The target was a PepSY domain-containing protein from Lentisphaerota: MDQKGIPSDIVRKLMSEYAKCHLSEVDIRPERPSNCNTYLPTLEPCWYVYVPWGDGKIALRSSRVIIMSKATGKILYEGGAGDEG

The starting binder was a nanobody of 119 residues: EVQLLESGGGLVQPGGSLRLSCAASGRTSSIPWTAWFRQAPGKERELVSEIFSDGSIDYADSVKGRFTISRDNSKNTLYLQMNSLKPEDTAVYYCNAITLRDGTFTQYWGQGTLVTVSS

Here is the predicted structure of the unmutated complex.
Amino acid sequence: MDQKGIPSDIVRKLMSEYAKCHLSEVDIRPERPSNCNTYLPTLEPCWYVYVPWGDGKIALRSSRVIIMSKATGKILYEGGAGDEG
Amino acid sequence: EVQLLESGGGLVQPGGSLRLSCAASGRTSSIPWTAWFRQAPGKERELVSEIFSDGSIDYADSVKGRFTISRDNSKNTLYLQMNSLKPEDTAVYYCNAITLRDGTFTQYWGQGTLVTVSS
């Protein structure tokens, strides 16, 4: 099968459904933001997808980020971005 | 693995109708997103219509009101009813599915089916 990466607009829609949030709440970045401090063991290209926590406890915690490999579609990380303060 | 098999393409007069089918087989238990794309000669592939697992549907503006996407989950088959066809609709139409399994989104494409709208 000839596999090209999933386009960013489709990734946004998938992540809206995956994270159970409104599409307008999904902030997708094509490269690692400078304030994203999570550890990844690889340097492969990823989508960095910011979504709400959805539990109402967001005020004193870092942003929620889902990091997905562009090459494989695998979620490599899901959790805090380490960007609070 | 998922396999997608498209059918229903052909030559049709302007104003005519066609119904495309895309049968999915293999490990089809979790498919959060299915869609039709098309690619006209010399142009980039574009999204025509999509269905999410919750049943929500969207259409490209150029086909809204003329095309209807639907899905029969019992048969794992995606459909595209194309009415009021125009020469601008001439393209190879591709079925696309994205599965979610073990934390991995995987995209599958069909081989495409040619639709030609010409007098």
């Amino acid at each position: 099968m000839d596999q090209k990466g999933i386009p960013s607009d489709i990734v946004r829609k998938l992540m809206s459904e995956y994270a159970k949030c409104h599409l307008s709440e999904v902030d997708i970045r094509p490269e690692r933001p400078s304030n994203c401090n999570t550890y990844l063991p690889t340097l492969e290209p990823c989508w960095y997808v910011y979504v709400p926590w959805g539990d109402g406890k967001i005020a004193l915690r870092s942003s929620r980020v889902i990091i997905m490999s562009k090459a494989t579609g695998k979620i490599l990380y899901e959790g805090g971005a380490g960007d609070e303060g | 693995e998922v396999q997608l098999l498209e059918s229903g393409g052909g030559l049709v007069q302007p104003g005519g109708s066609l119904r495309l089918s895309c049968a999915a087989s293999g490990r089809t238990s979790s498919i959060p997103w299915t869609a039709w794309f098309r690619q006209a000669p010399g142009k980039e592939r574009e999204l025509v219509s999509e269905i999410f697992s919750d049943g929500s549907i969207d259409y490209a503006d150029s086909v809204k009101g003329r095309f209807t996407i639907s899905r029969d989950n019992s048969k794992n088959t995606l459909y595209l009813q194309m009415n009021s066809l125009k020469p601008e609709d001439t393209a190879v139409y591709y079925c696309n599915a994205i599965t979610l399994r073990d934390g991995t989104f995987t995209q599958y494409w069909g081989q495409g089916t040619l639709v030609t709208v010409s007098s």

Residues are numbered sequentially along each chain, without an antibody numbering scheme. All structures and effects described here were computed, and real binding may differ.

The site lay along a target helix bearing the hydrophobic Ile10, Leu14, Met15 and Tyr18 and the charged Lys13 and Glu17. Beside it were Ile6, the strand residues Met68 and Glu78, and a loop including Gly73, Lys74 and Ile75. At the start, the binder's CDR1 rested Trp33 on target Ile10 and Leu14, and its CDR2 faced the charged pair. CDR3 covered the hydrophobic surface with Ile98, Leu100 and Phe105 and formed backbone hydrogen bonds to the target loop.

The first mutant changed the binder's Glu50 to Asp in CDR2, where the glutamate had packed against target Lys13 and formed a salt bridge with it. Predicted binding improved. The shorter Asp50 gave up that bridge and only grazed target Ile10. Binder Trp33 also left target Leu14, and hydrogen bonds from the Ser53 backbone and from Gln107 disappeared, so the contacts did not explain the gain. This mutant became the running best.

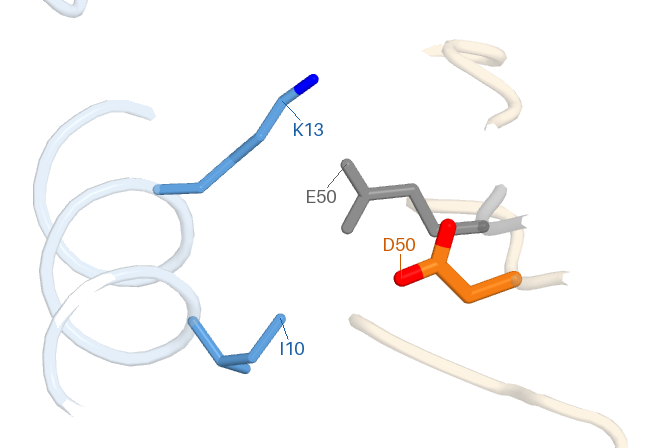
Glu50 to Asp near target Ile10 and Lys13, with the old side chain gray, the new one orange and target residues blue. The close-ups each come from a single predicted structure, whose polar contacts are dashed; a bond that most other predictions lack is treated as absent in the text.

The next mutant combined Ser53 to Asp in CDR2 with Gly103 to Tyr in CDR3. The serine had hydrogen-bonded to target Glu17, and the glycine backbone to that of target Ile75. The modelled variant seemed no different as a binder, and was set aside. Asp53 put a negative charge beside Glu17 at no evident net cost. Tyr103 kept the backbone bond, which needs no particular side chain.

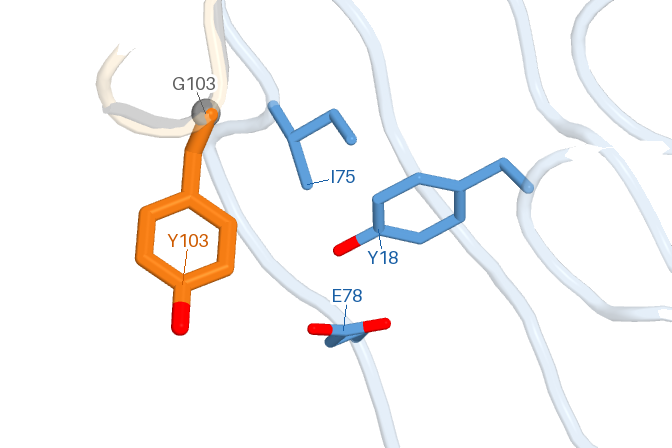
Gly103 to Tyr beside target Tyr18, Ile75 and Glu78.

Ser53 to Pro was then paired with Phe105 to Trp. Besides the serine's bond to target Glu17, this involved a CDR3 ring that lay against target Leu14, Met15, Tyr18 and Met68, with its backbone bonded to Gly73. Carrying these replacements, the nanobody was predicted to be a far weaker binder than the running best. No reliable pose emerged. Proline may have strained CDR2, or tryptophan may have overfilled the hydrophobic hollow.

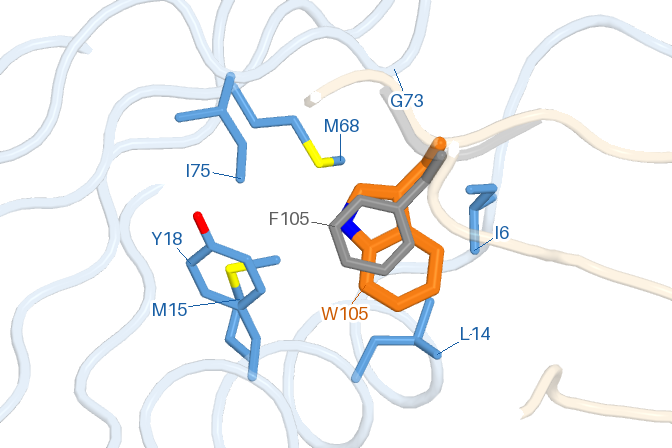
Phe105 to Trp, laid onto the earlier design's pose, among target Leu14, Met15, Tyr18 and Met68.

Asp54 to Glu came with Ile98 to Tyr. The CDR2 aspartate had only brushed target Lys13 and Glu17, while the CDR3 isoleucine had packed against target Ile6 and Leu14. This mutant was expected to associate much less readily than the running best. Tyr98 additionally reached target Ile10, and binder Asp58 gained a salt bridge to Lys13, but Glu54 sat close to Glu17. Charge repulsion or a poorly fitting ring could have outweighed the added contacts.

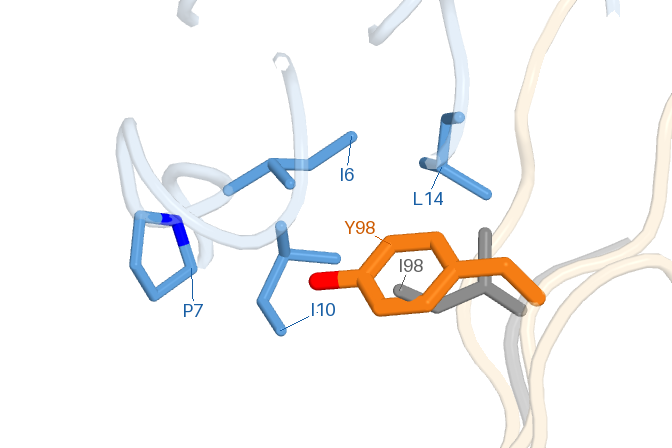
Ile98 to Tyr beside target Ile6, Pro7, Ile10 and Leu14.

Phe52 to Tyr added a hydroxyl to a CDR2 ring that had rested on target Lys13. Predicted binding was reduced. Tyr52 spread onto target Leu14 and Glu17 as well, while binder Phe105 lost touch with target Met15. The hydroxyl may have been partly shielded from water without finding a partner, a cost that extra packing need not repay.

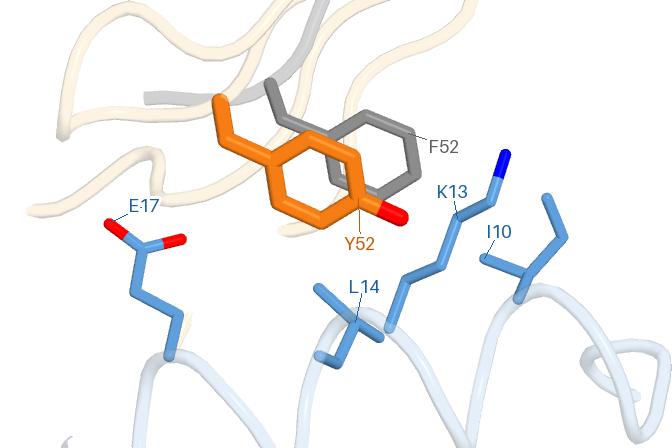
Phe52 to Tyr beside target Ile10, Lys13, Leu14 and Glu17.

Ile98 to Trp, made alone, enlarged the side chain that sat against target Ile6 and Leu14. In the model, this variant was a far weaker binder. It could not be placed on the target with confidence. With no other replacement involved, the loss belonged to position 98, where the space probably suited a compact branched chain better than a broad, rigid ring system.

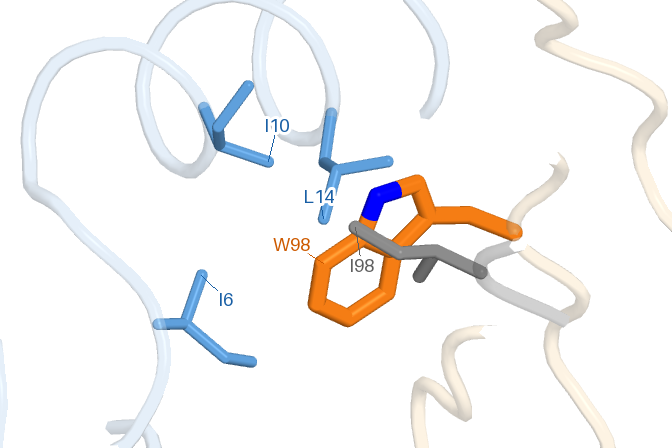
Ile98 to Trp near target Ile6, Ile10 and Leu14.

Another mutant joined Ile98 to Phe with Phe105 to Tyr. Both original residues had touched target Leu14, with Ile98 also on Ile6 and Phe105 on Met15, Tyr18 and Met68. With this pair, the nanobody was expected to bind far more weakly than the running best. Again there was no dependable pose. A ring at 98 may have crowded the interface, and a hydroxyl at 105 may have been unwelcome in hydrophobic surroundings.

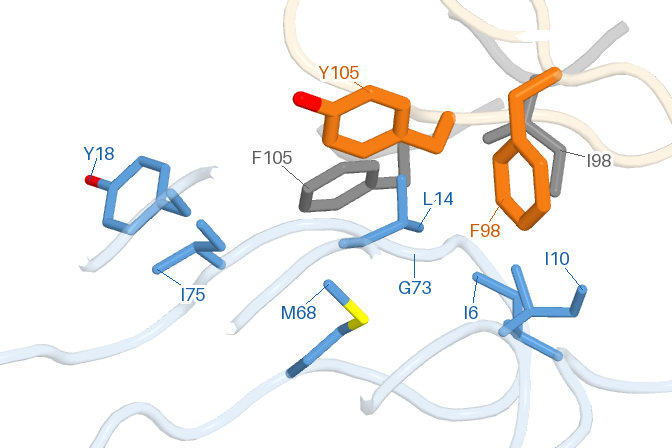
Ile98 to Phe and Phe105 to Tyr among target Ile6, Leu14, Tyr18 and Met68.

Asp54 to Ser removed a charge that had made only glancing contact with target Lys13 and Glu17. The mutant was predicted to associate about as readily as the running best, and was not kept. Ser54 hydrogen-bonded to Glu17 as binder Ser53 stopped doing so, perhaps an even trade. Elsewhere, binder Asp50 bridged to target Lys13, Trp33 touched target Leu14 and Thr104 touched target Gly73, without net benefit.

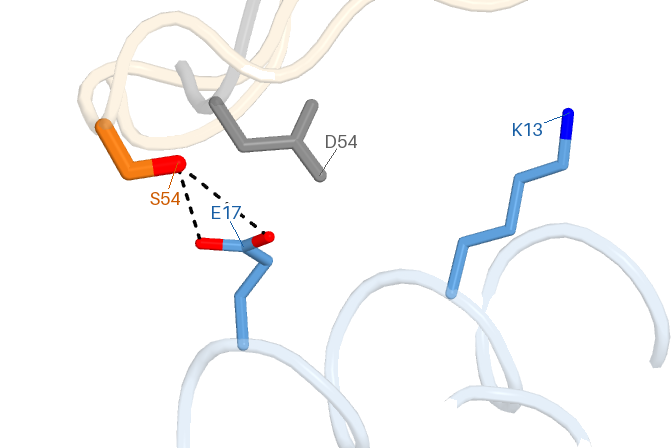
Asp54 to Ser beside target Lys13 and Glu17.

Ile98 to Asn and Phe105 to Ile altered the two CDR3 residues that covered target Leu14 and its neighbours, from Ile6 to Met68. Computed binding fell sharply. The complex had no trustworthy pose. Asparagine is close to isoleucine in size but polar, and isoleucine is hydrophobic but lacks phenylalanine's reach, so either could have left this surface poorly covered.

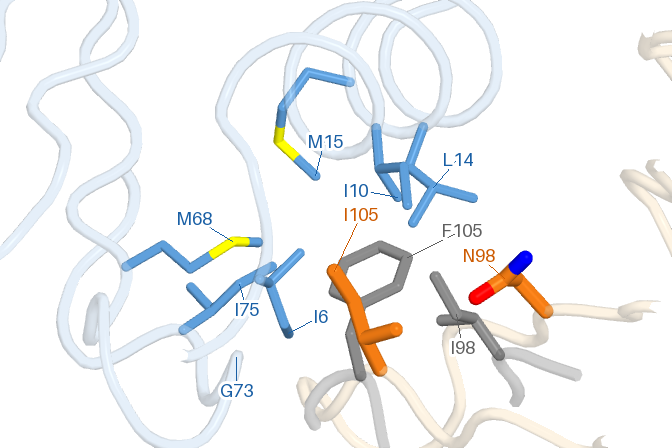
Ile98 to Asn and Phe105 to Ile among target Ile6, Leu14, Met15 and Met68.

Ser53 to Gly was tested with Gly103 to Lys, at the positions that had hydrogen-bonded to target Glu17 and the target Ile75 backbone, respectively. The modelled variant was a stronger binder and became the running best. Gly53 bonded to Glu17 through its backbone. Lys103 kept the Ile75 bond and added a salt bridge to target Glu78, while binder Trp109 met target Gln3. The new charge pair was a plausible source of the gain, though neither replacement was tested alone.

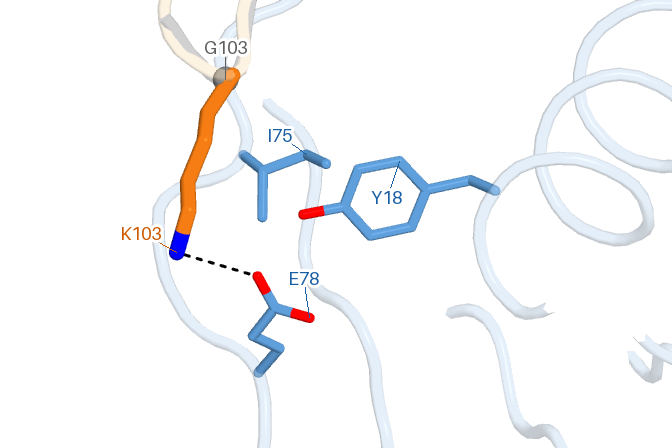
Gly103 to Lys beside target Tyr18, Ile75 and Glu78.

On that background, Thr104 to Met accompanied Phe105 to Met. The threonine had lain against target Lys74, and the phenylalanine against target Leu14, Met15, Tyr18, Met68 and Ile75. Carrying both methionines, the nanobody was predicted to be much weaker than the running best. Met104 stayed on Lys74. Met105 kept Leu14, Met68 and the backbone bond to target Gly73, and reached Ile6, but lost Met15, Tyr18 and Ile75. A flexible chain may have been a poor substitute for the flat ring.

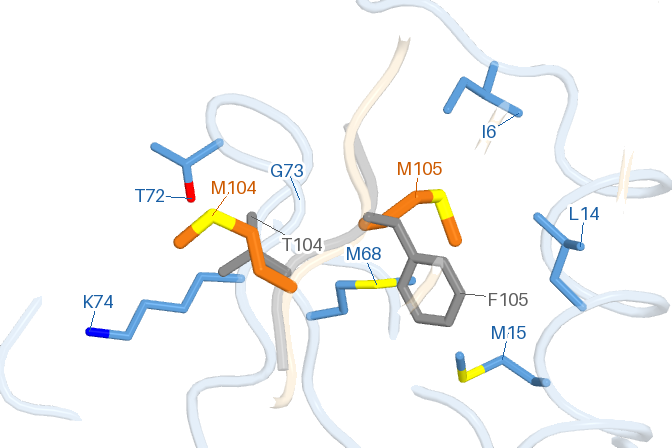
Thr104 to Met and Phe105 to Met near target Leu14, Met68, Gly73 and Lys74.

Phe52 to Trp was combined with Asp54 to Asn. By now, Phe52 packed against target Ile10, Lys13 and Glu17, while Asp54 bridged to Lys13 and bonded through its backbone to the like-charged Glu17. This mutant was expected to associate as readily as the running best, which stayed in place. Trp52 exchanged Ile10 for target Leu23, and Asn54 added a hydrogen bond to Glu17. Binder Asp50 and Asp58 took over the pairing with Lys13, so gains and losses may have balanced.

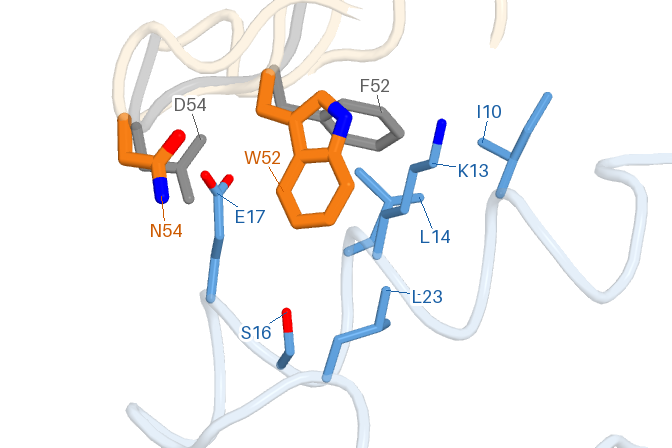
Phe52 to Trp and Asp54 to Asn near target Lys13, Glu17 and Leu23.

Phe52 to Asp and Lys103 to Leu replaced the ring on target Ile10, Lys13 and Glu17 and the partner of target Glu78. Predicted binding was greatly reduced. Asp52 lost the packing and brought a negative charge close to Glu17. Leu103 retained the backbone bond to target Ile75 but could form no salt bridge. Either loss might have been responsible, and Lys13's switch from binder Asp54 to Asp50 and Asp58 did not compensate.

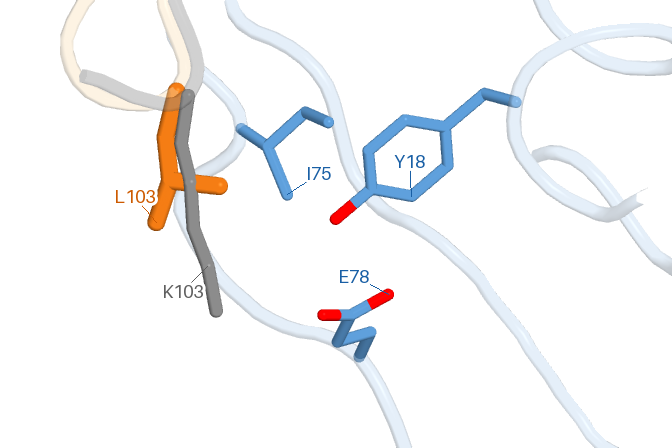
Lys103 to Leu beside target Tyr18, Ile75 and Glu78.

Gly53 to His came with Thr104 to Asp. The glycine backbone had bonded to target Glu17, and the threonine had packed against target Lys74. Modelled with the target, this variant was a much weaker binder. His53 lost the bond and scarcely met Glu17. Asp104 still lay against Lys74 but made no salt bridge, despite the opposite charges. These modest contact changes did not readily explain so large a drop.

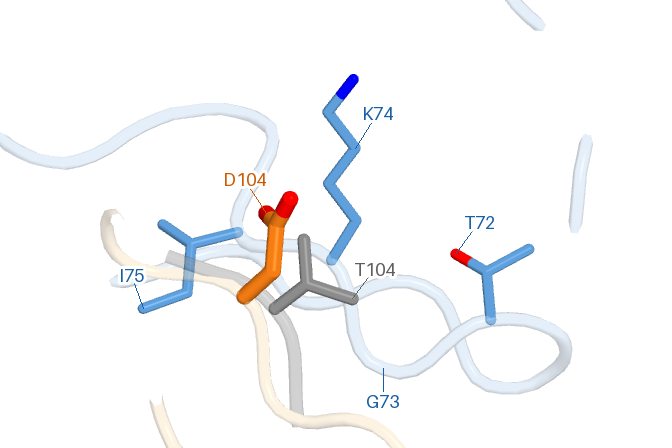
Thr104 to Asp beside target Thr72, Gly73, Lys74 and Ile75.

Phe52 to Leu was paired with Asp54 to Ser, changing the ring over target Ile10, Lys13 and Glu17 and the acid that touched both charged residues. The nanobody was now predicted to be a stronger binder, and this mutant became the running best. Leu52 kept the packing on Lys13 and Glu17, and Ser54 hydrogen-bonded to Glu17 without repelling it. Binder Trp33 gained contact with target Lys13 and Leu14, and Asp50 bridged to Lys13. Ser54 alone had made no difference on an earlier background, so leucine may have helped, perhaps by making room for Trp33, but its share was not isolated.

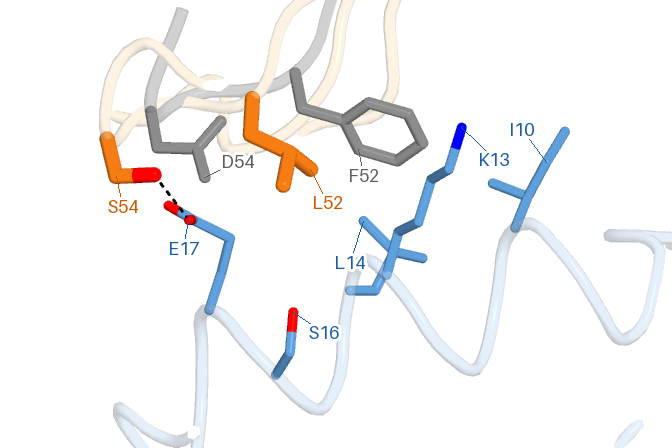
Phe52 to Leu and Asp54 to Ser near target Ile10, Lys13, Leu14 and Glu17.

Phe105 to Ala removed the ring from among target Leu14, Tyr18, Met68 and Ile75. The mutant was expected to associate less readily than the running best. Ala105 kept the backbone bond to target Gly73 and packed against that residue, but the hydrophobic contacts vanished, and binder Trp33 left Leu14. This single replacement suggested that the ring contributed something its backbone could not supply.

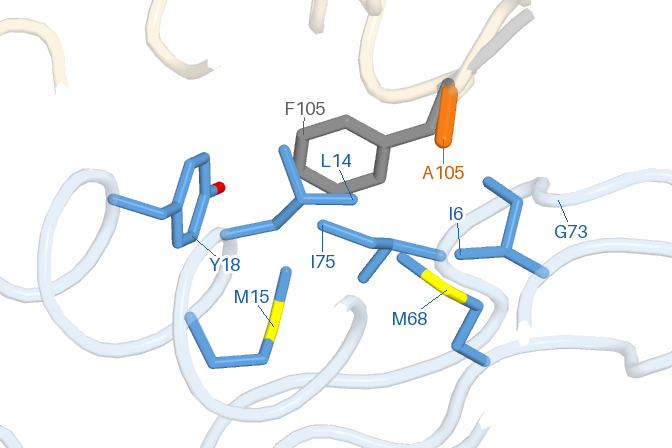
Phe105 to Ala among target Leu14, Tyr18, Met68, Gly73 and Ile75.

Gly53 to Arg was made with Tyr108 to Gln. The glycine had bonded to target Glu17, whereas the CDR3 tyrosine had no consistent target contact. Computed binding was essentially unchanged, and the pair was dropped. Arg53 only skimmed Glu17, with no salt bridge, and Gln108 stayed clear of the target, although binder Gln107 touched target Ile6. Both new side chains probably remained largely in solvent.

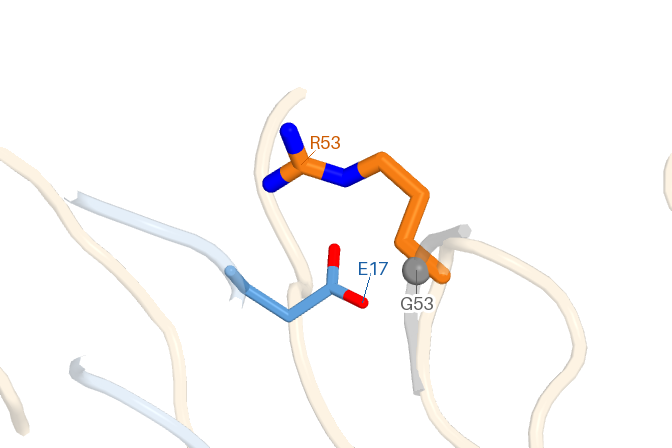
Gly53 to Arg near target Glu17.

Gly53 to Lys tested a positive charge alone at the position whose backbone bonded to target Glu17. The modelled variant seemed no stronger or weaker, so glycine stayed. Like arginine, Lys53 lost the bond and hardly reached Glu17. That backbone bond was apparently dispensable, and a nearby opposite charge seemed to offer little without the geometry to pair.

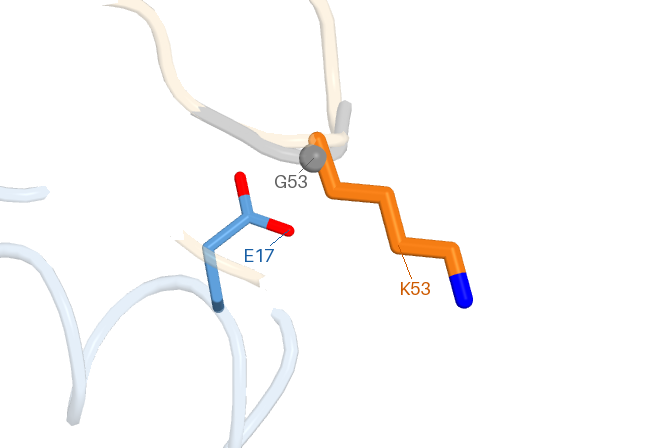
Gly53 to Lys near target Glu17.

Pro32 to Glu changed a CDR1 residue that had packed against target Leu14. Carrying it, the nanobody was predicted to bind much like the running best, and the replacement was not kept. Glu32 made only faint contact with Leu14, while binder Trp33 left target Lys13 and Phe105 left target Tyr18. Position 32 probably lay near enough to the rim to tolerate a charge.

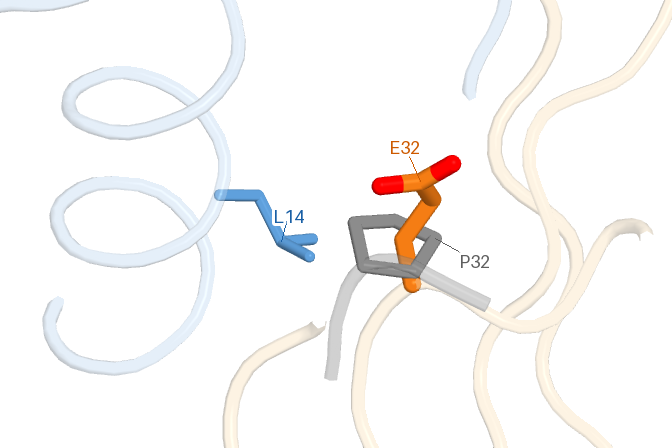
Pro32 to Glu near target Leu14.

The best design overall carried Glu50 to Asp, Phe52 to Leu, Ser53 to Gly, Asp54 to Ser and Gly103 to Lys. It had a confidently modelled interface and was predicted to bind far better than the starting nanobody.

Its sequence was: EVQLLESGGGLVQPGGSLRLSCAASGRTSSIPWTAWFRQAPGKERELVSDILGSGSIDYADSVKGRFTISRDNSKNTLYLQMNSLKPEDTAVYYCNAITLRDKTFTQYWGQGTLVTVSS

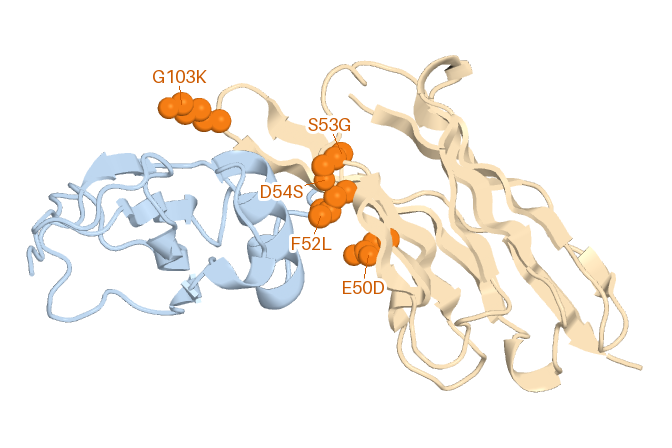
The whole final complex, with the target pale blue, the binder pale orange and side chains that differ from the start as orange spheres.

For this target, the predictions favored a closely fitted hydrophobic core. The binder's compact Ile98 covered target Ile6 and Leu14, and its Phe105 ring lay among target Leu14, Tyr18, Met68 and Ile75. Every mutant altering either position fared worse, although only Trp98 and Ala105 were tested alone. Binder Trp33 and Leu100 completed this surface and were never varied, while the backbone at 103 and 105 held the target loop.

Around that core, the predictions favored matched polar partners: binder Asp50 and Asp58 for target Lys13, a neutral hydrogen-bond donor such as Ser54 for target Glu17, and Lys103 for target Glu78. Leucine suited position 52 alongside Ser54, and positions 32, 53 and 108 accepted some quite different side chains. The clearest things to avoid were a bulky ring at 98, loss of the ring at 105 and tyrosine at 52. Aspartate at 52, glutamate at 54, proline or histidine at 53 and replacements of Thr104 were also suspect, though each appeared only alongside another change.